# Tuning a nanobody against a RelE/ParE toxin

The target is a type II toxin-antitoxin system RelE/ParE family toxin from Actinomycetes.

Target sequence: MSDSLWPVRLSPKALAVLDVLPEHAREMLRDVMDIAGRDPWSFPPFDSRDPDGEDVRAAAVGHLTAVYWINRPAGRLYVIDVIWLG

Starting nanobody, numbered sequentially along its chain: QVQLQESGGGLVQPGGSLRLSCAASGFTLSNSEMSWVRQAPGEGREWVSTIIGKYDSMYYADSVKGRFTIARDNVKNTLYLLMDSLKSDDTAVYYCARGPLSRRGPTYWGQGTQVTVSS

The two are predicted to dock like this:
């Protein structure tokens, strides 16, 4: 079991993608979000040119990318989107 | 110069509704991370809602979900908070903010608008 410090919540868009992911991709998503939950800023910004984008991160493994938003006041990560390139 | 000006606060009965506005200048609101944060007397600031404009994503604190709606008018460069079913616990000064709410980036704040929910 992960001892994550930051709980993770999926957006409706991300939940829709999760519903159609193959099992190994779902495991990849779980794995990267466990890492992000322990150290939210360890993955790089999704768009490094966005002046407001410091808290929007891209966790990539293989063909899966999870785009998440770090909400420090709430102490929670929100997965905005999951990109699966099959 | 980035400037944020809140308006629309006031005194309202429990169960009532208000619309707060945040007029923005010096930047394009549609591509910005914009938040509402409130502060009751003698308490710390409490996050209320955020729109991440670039991704068209809206988020709400559990205490306001289903009652408040964050919205924007990109033509007027104005952010809104539509508040329904107001409770006494919603009494606070409401601030509009641009930028990350983390300690790692610059955050710009308005001067606030008072909302009082009282019978």
């Amino acid at each position: 079991m992960s001892d994550s410090l930051w709980p993770v919540r999926l957006s409706p868009k991300a939940l829709a993608v999760l519903d159609v992911l193959p099992e190994h991709a779902r495991e990849m998503l779980r794995d990267v979000m466990d890492i992000a939950g322990r150290d939210p800023w360890s993955f790089p910004p999704f768009d490094s040119r966005d002046p407001d984008g410091e808290d929007v991160r891209a966790a990539a493994v293989g063909h899966l990318t999870a785009v998440y938003w770090i909400n420090r006041p709430a102490g929670r990560l929100y997965v905005i989107d999951v990109i699966w390139l099959g | 110069q980035v400037q944020l000006q809140e308006s629309g606060g006031g005194l309202v009965q429990p169960g009532g509704s208000l619309r707060l506005s945040c007029a923005a200048s010096g930047f394009t609101l549609s591509n910005s991370e914009m938040s509402w944060v409130r502060q009751a007397p003698g308490e710390g600031r409490e996050w209320v809602s955020t729109i991440i404009g670039k991704y068209d994503s809206m988020y709400y604190a559990d205490s306001v979900k289903g009652r408040f709606t964050i919205a924007r008018d990109n033509v007027k460069n104005t952010l809104y908070l539509l508040m329904d079913s107001l409770k006494s616990d919603d009494t606070a000064v409401y601030y509009c903010a641009r930028g990350p709410l983390s300690r790692r980036g610059p955050t710009y704040w308005g001067q606030g608008t008072q909302v009082t929910v009282s019978s």

All structures and effects on binding described here are computed, not measured.

## I52R/Y59M

What happens with arginine at binder position 52 and methionine at 59, both in CDR2?

Result: The pair is predicted to weaken binding sharply, so the starting design remains the reference, our best so far. Originally, both positions rest against target Trp69, and binder Tyr59 also meets target Tyr78. The mutant cannot be placed reliably, and neither substitution can be blamed alone.

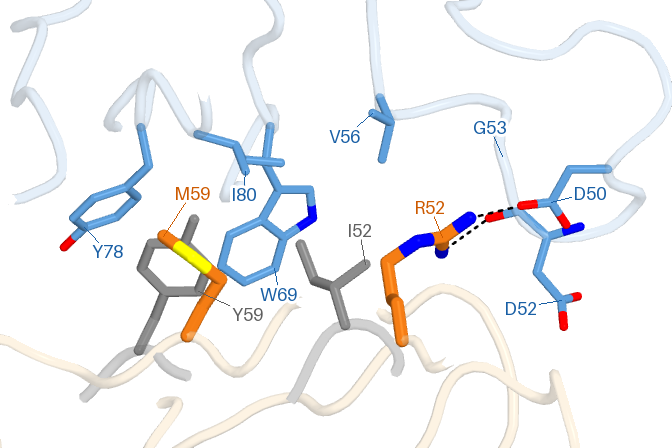
I52R/Y59M near target Trp69, Tyr78 and Ile80, with old side chains gray, new ones orange and target residues blue. Throughout, dashed lines are the polar contacts of just the one model drawn; the text goes by what most predictions agree on, which may be fewer bonds.

## I52K/K54Y

What if CDR2 carries lysine at 52 and tyrosine at 54?

Result: The modelled interface deteriorates badly. No trustworthy pose emerges. Binder Ile52's contact with target Trp69 and binder Lys54's salt bridges to target Asp47 and Asp50 are both plausible casualties.

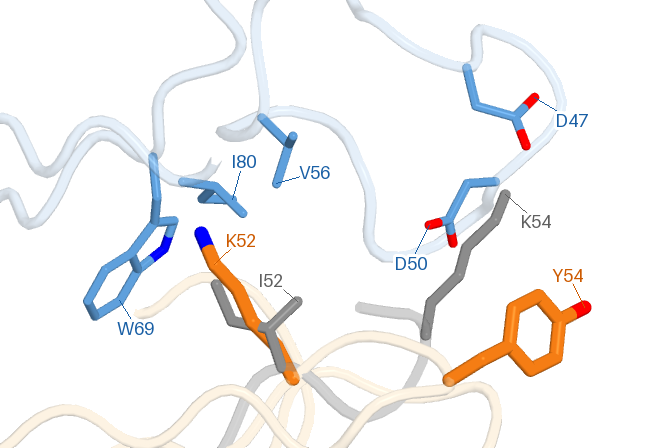
I52K/K54Y laid onto the reference pose, near target Asp47, Asp50 and Trp69.

## Y59R

Can arginine stand in for binder Tyr59?

Result: Y59R is predicted to destabilize the complex severely. The pose is uncertain, but a flexible, charged side chain probably cannot replace the ring lying against target Trp69 and Tyr78.

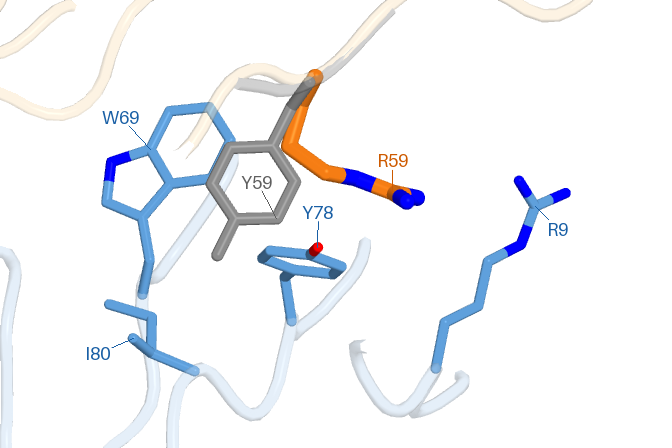
Y59R with target Arg9, Trp69, Tyr78 and Ile80.

## S32T

Does threonine at CDR1 position 32 make a difference?

Result: Predicted binding is essentially unchanged, and the reference stays. Serine and threonine both merely graze target Asp52. Elsewhere, binder Ser102 loses its packing against target Arg72.

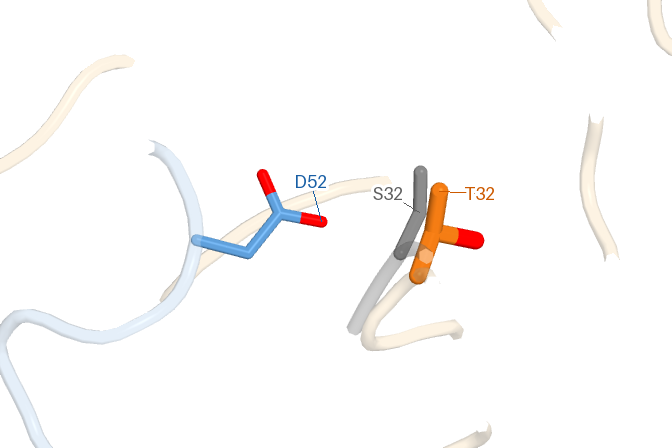
S32T beside target Asp52.

## I52L

What does swapping binder Ile52 for its isomer, leucine, do?

Result: I52L is predicted to strengthen binding and becomes the reference. Leucine keeps the contact with target Trp69 and also reaches target Ile80. Branching farther from the backbone may suit this hydrophobic patch. Binder Glu33 also no longer sits near the negative charge of target Asp55.

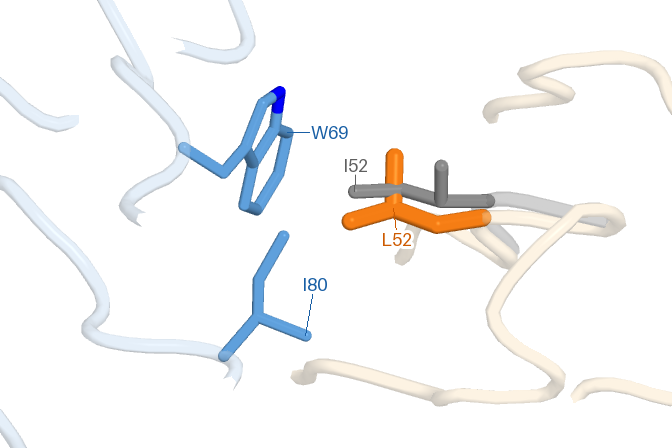
I52L with target Trp69 and Ile80.

## T50M/L52V

How does CDR2 respond to a longer methionine at 50 and a shorter valine at 52?

Result: The combination is predicted to diminish binding greatly. In the reference, both positions touch target Trp69. Methionine might crowd that ring, or valine might fall short of target Ile80, but there is no dependable pose to check.

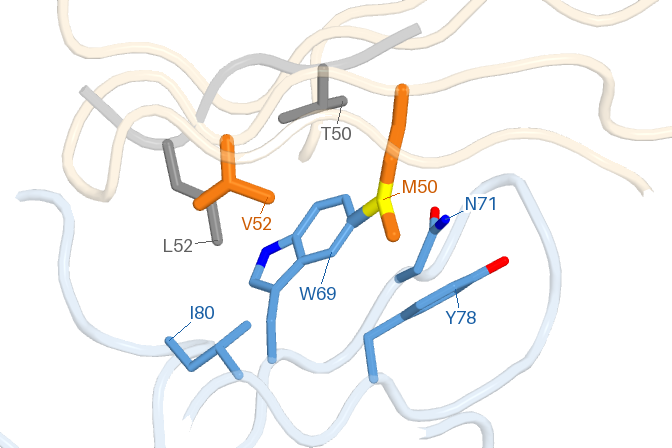
T50M/L52V among target Trp69, Asn71, Tyr78 and Ile80.

## S32A/R104D

What comes of pairing alanine at CDR1 position 32 with a charge reversal at CDR3 position 104?

Result: The modelled interface improves, and both substitutions join the reference. Binder Arg104 lay against target Trp41 and Glu54, but also near the positive target Arg57. Aspartate makes no consistent contact, while binder Ala32 still just brushes target Asp52. Relief of repulsion is plausible, although neither substitution is tested alone.

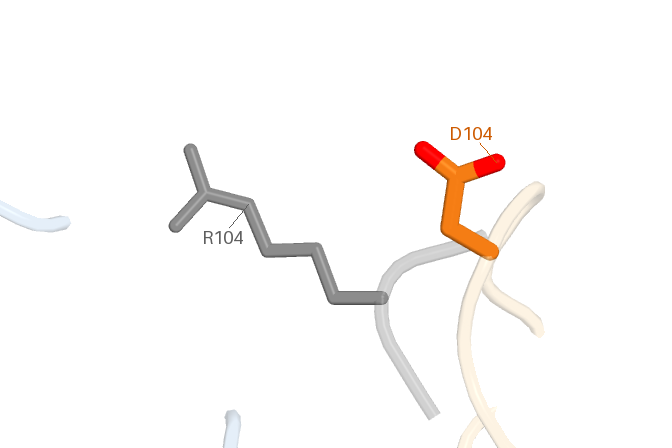
R104D, with the old binder laid onto the new pose and no target residue close enough to draw.

## L52A

How does alanine fare in place of binder Leu52?

Result: L52A is predicted to weaken binding drastically. The mutant has no reliable pose. A lone methyl group is probably too short to span target Trp69 and Ile80 as leucine does.

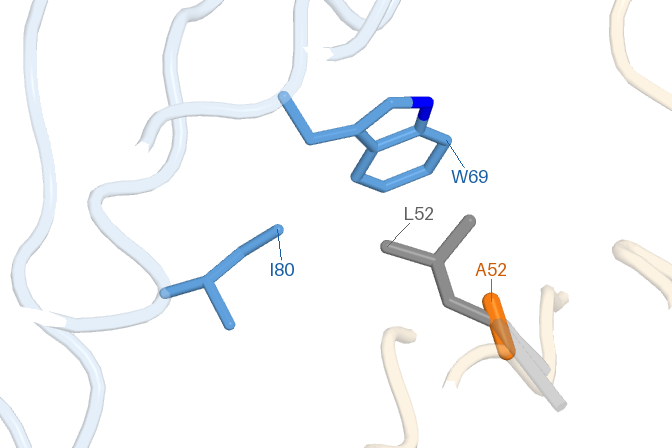
L52A laid onto the reference pose, with target Trp69 and Ile80.

## E33Q

What if binder Glu33, in CDR1, becomes a neutral glutamine?

Result: E33Q is predicted to boost binding and is carried forward. Both residues lie against target Asp52 and make a backbone hydrogen bond to it, so the likely benefit is removing a negative charge beside an acidic loop. The gain comes even though binder Lys54 loses its salt bridge to target Asp50.

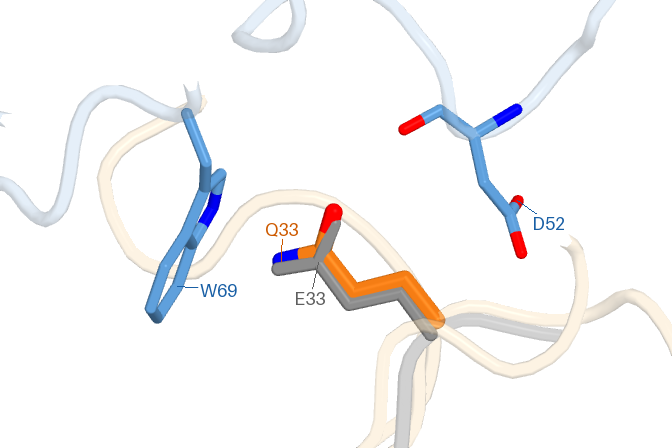
E33Q with target Asp52 and Trp69.

## S102Q

What does lengthening CDR3's Ser102 to glutamine change?

Result: The modelled interface holds about level, so serine stays. Glutamine keeps the packing against target Arg72 and adds a hydrogen bond to it. That bond may only repay the cost of immobilizing a longer side chain and displacing water.

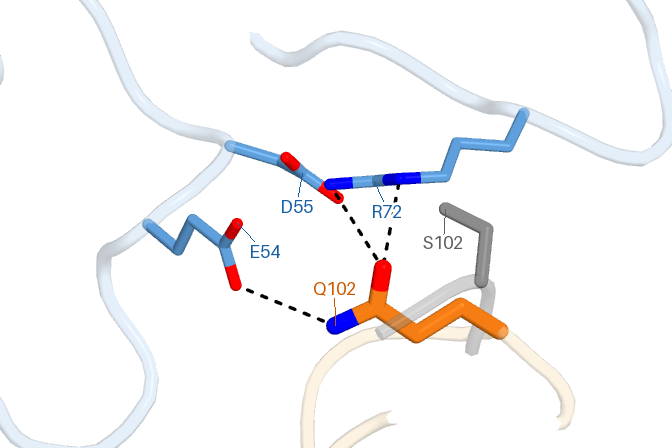
S102Q near target Glu54, Asp55 and Arg72.

## K54E

What follows from reversing the charge of binder Lys54?

Result: K54E is predicted to destabilize the complex greatly. The salt bridge to target Asp47 disappears, and glutamate sits near both that residue and target Asp50. Attraction has most likely turned into repulsion.

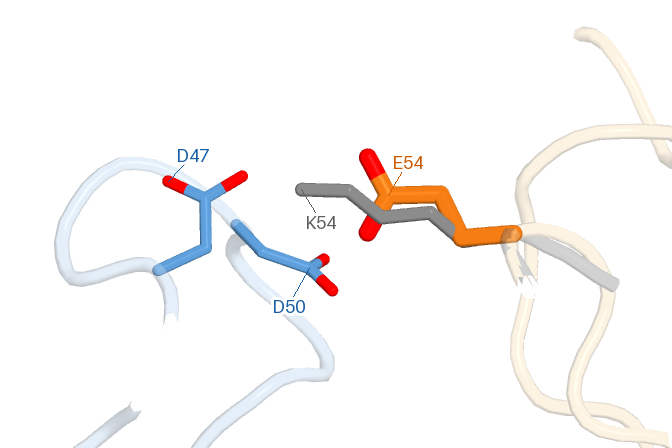
K54E beside target Asp47 and Asp50.

## Y59G

What if glycine replaces binder Tyr59?

Result: Y59G is predicted to diminish binding. Glycine only skims target Trp69 and no longer meets target Tyr78, while binder Asp62 loses its salt bridge to target Arg9. Together with Y59R, this suggests that the aromatic ring matters.

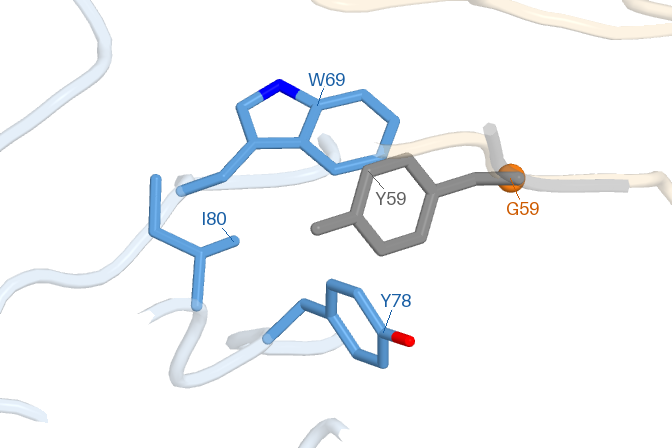
Y59G with target Trp69, Tyr78 and Ile80.

## L52P/R98K

How do proline at CDR2 position 52 and lysine at CDR3 position 98 fare together?

Result: The modelled interface deteriorates sharply. Proline touches target Trp69 but misses Ile80, whereas lysine preserves arginine's salt bridge to target Asp52. Binder Gln33 and Pro100 lose hold of that aspartate, with Gln33 bonding to target Trp69 instead. Proline is the likelier culprit, but the pair leaves this unproven.

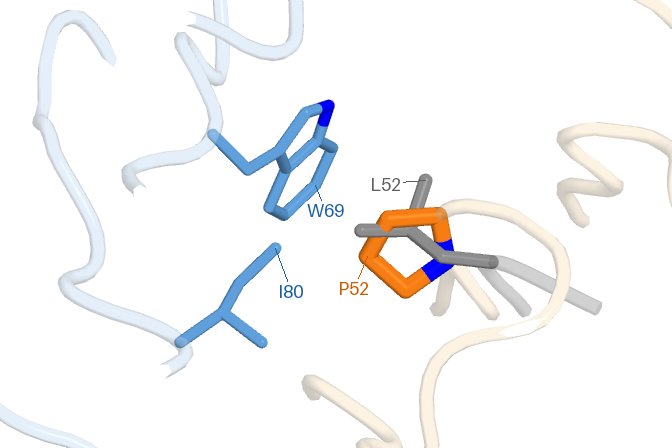
L52P with target Trp69 and Ile80.

## T50A/G99S

What about trimming CDR2's Thr50 to alanine while changing CDR3's Gly99 to serine?

Result: Predicted binding hardly moves, and the reference stands. Alanine still touches target Trp69, while binder position 99 trades a faint contact with target Asp52 for one with Asp55. Other shifts may cancel out: binder Gln33 gains packing on target Trp69 as binder Tyr59 loses it, and binder Val37 reaches target Pro73.

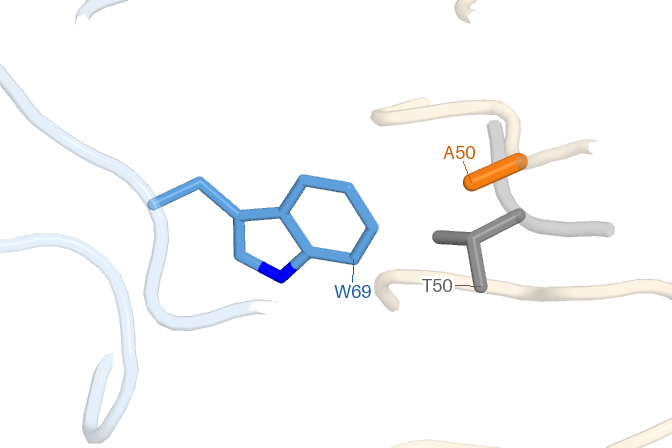
T50A beside target Trp69.

## G99E

How does glutamate behave in place of binder Gly99?

Result: G99E is predicted to weaken binding. Where glycine grazed target Asp52, glutamate leans on target Pro73. Despite other new contacts, binder Gln33 and Pro100 stop packing against target Asp52. That rearrangement, or extra negative charge near an acidic loop, may be responsible.

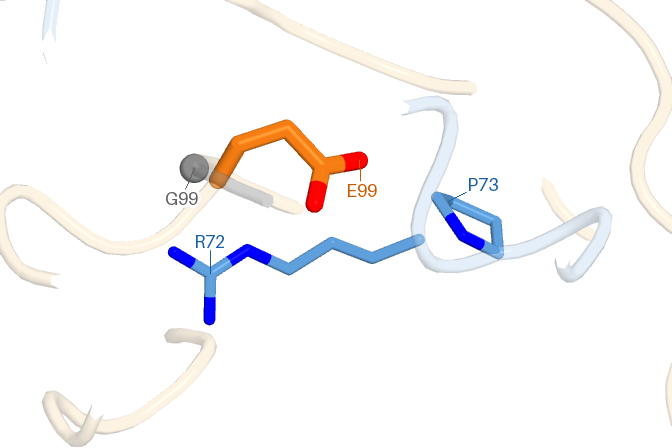
G99E near target Arg72 and Pro73, with the old binder laid onto the new pose.

## L52W

What does a bulky tryptophan do at binder position 52?

Result: L52W is predicted to destabilize the complex. The ring touches target Asp52, Val56 and Trp69 but gives up Ile80, while binder Lys54 regains its bridge to target Asp50. Matching the hydrophobic patch seems to matter more than bulk.

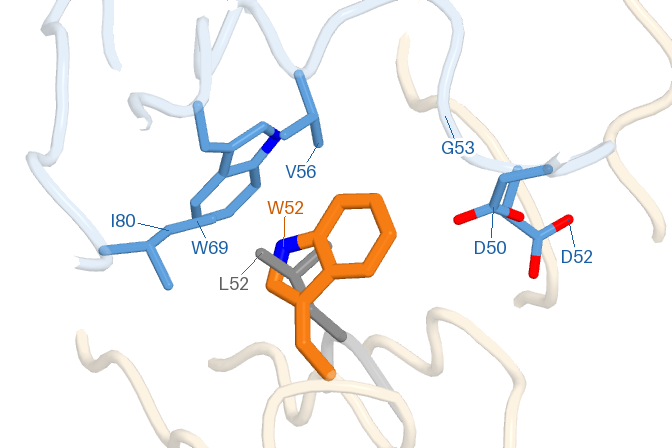
L52W among target Asp52, Val56, Trp69 and Ile80.

## A32K/S102Y

What happens with lysine at CDR1 position 32 and tyrosine at CDR3 position 102?

Result: Predicted binding stays much the same, so neither substitution is kept. Lysine, like alanine, scarcely meets target Asp52. Tyrosine retains the contact with target Arg72 and adds packing and a hydrogen bond to target Glu54, while binder Lys54 again bridges to target Asp50. These gains may be offset as binder Gln33 and Pro100 let go of target Asp52.

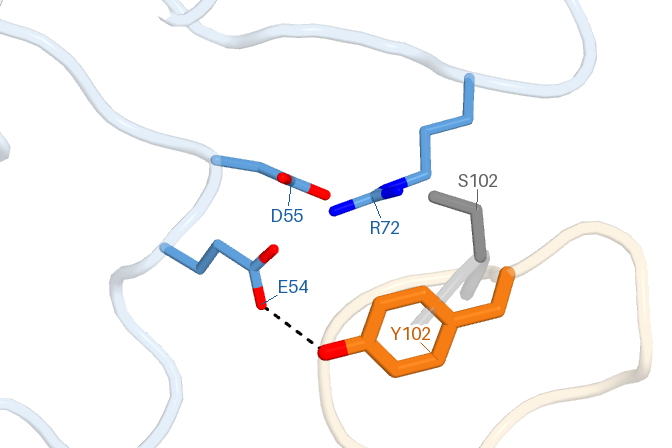
S102Y near target Glu54, Asp55 and Arg72.

## The best design: S32A/E33Q/I52L/R104D

Together, these substitutions are predicted to strengthen binding greatly over the starting nanobody.

Final sequence: QVQLQESGGGLVQPGGSLRLSCAASGFTLSNAQMSWVRQAPGEGREWVSTILGKYDSMYYADSVKGRFTIARDNVKNTLYLLMDSLKSDDTAVYYCARGPLSRDGPTYWGQGTQVTVSS

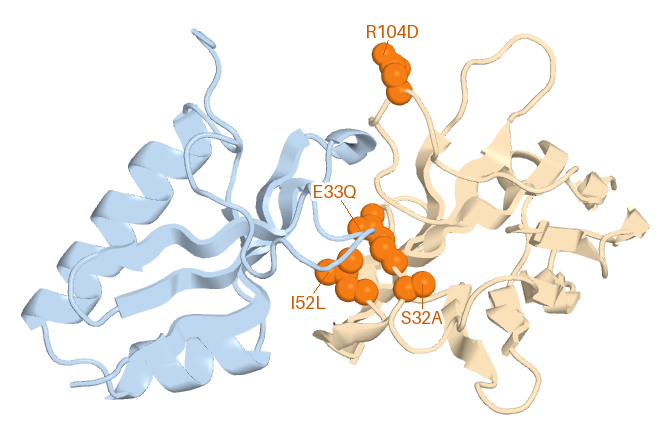
The final complex, with the target pale blue, the binder pale orange and the S32A/E33Q/I52L/R104D side chains as orange spheres.

## What this target wants from a binder

The predictions favor well-fitted hydrophobic side chains over target Trp69, Tyr78 and Ile80: leucine at binder position 52 and an aromatic tyrosine at 59. Avoid much smaller or bulkier residues at 52, and arginine or glycine at 59. Binder Trp47, Tyr55 and Leu101 supply further packing, though none is varied here.

Around the acidic target loop containing Asp47, Asp50 and Asp52, the models favor positive Lys54 and neutral Gln33 on the binder, alongside a salt bridge from binder Arg98. Avoid glutamate at binder positions 33, 54 and 99. Charge preferences appear local, since binder Asp104, paired with Ala32, is favored over an arginine near target Arg57.

Binder positions 32 and 102 look tolerant, and extra hydrogen bonds from 102 bring no clear predicted gain.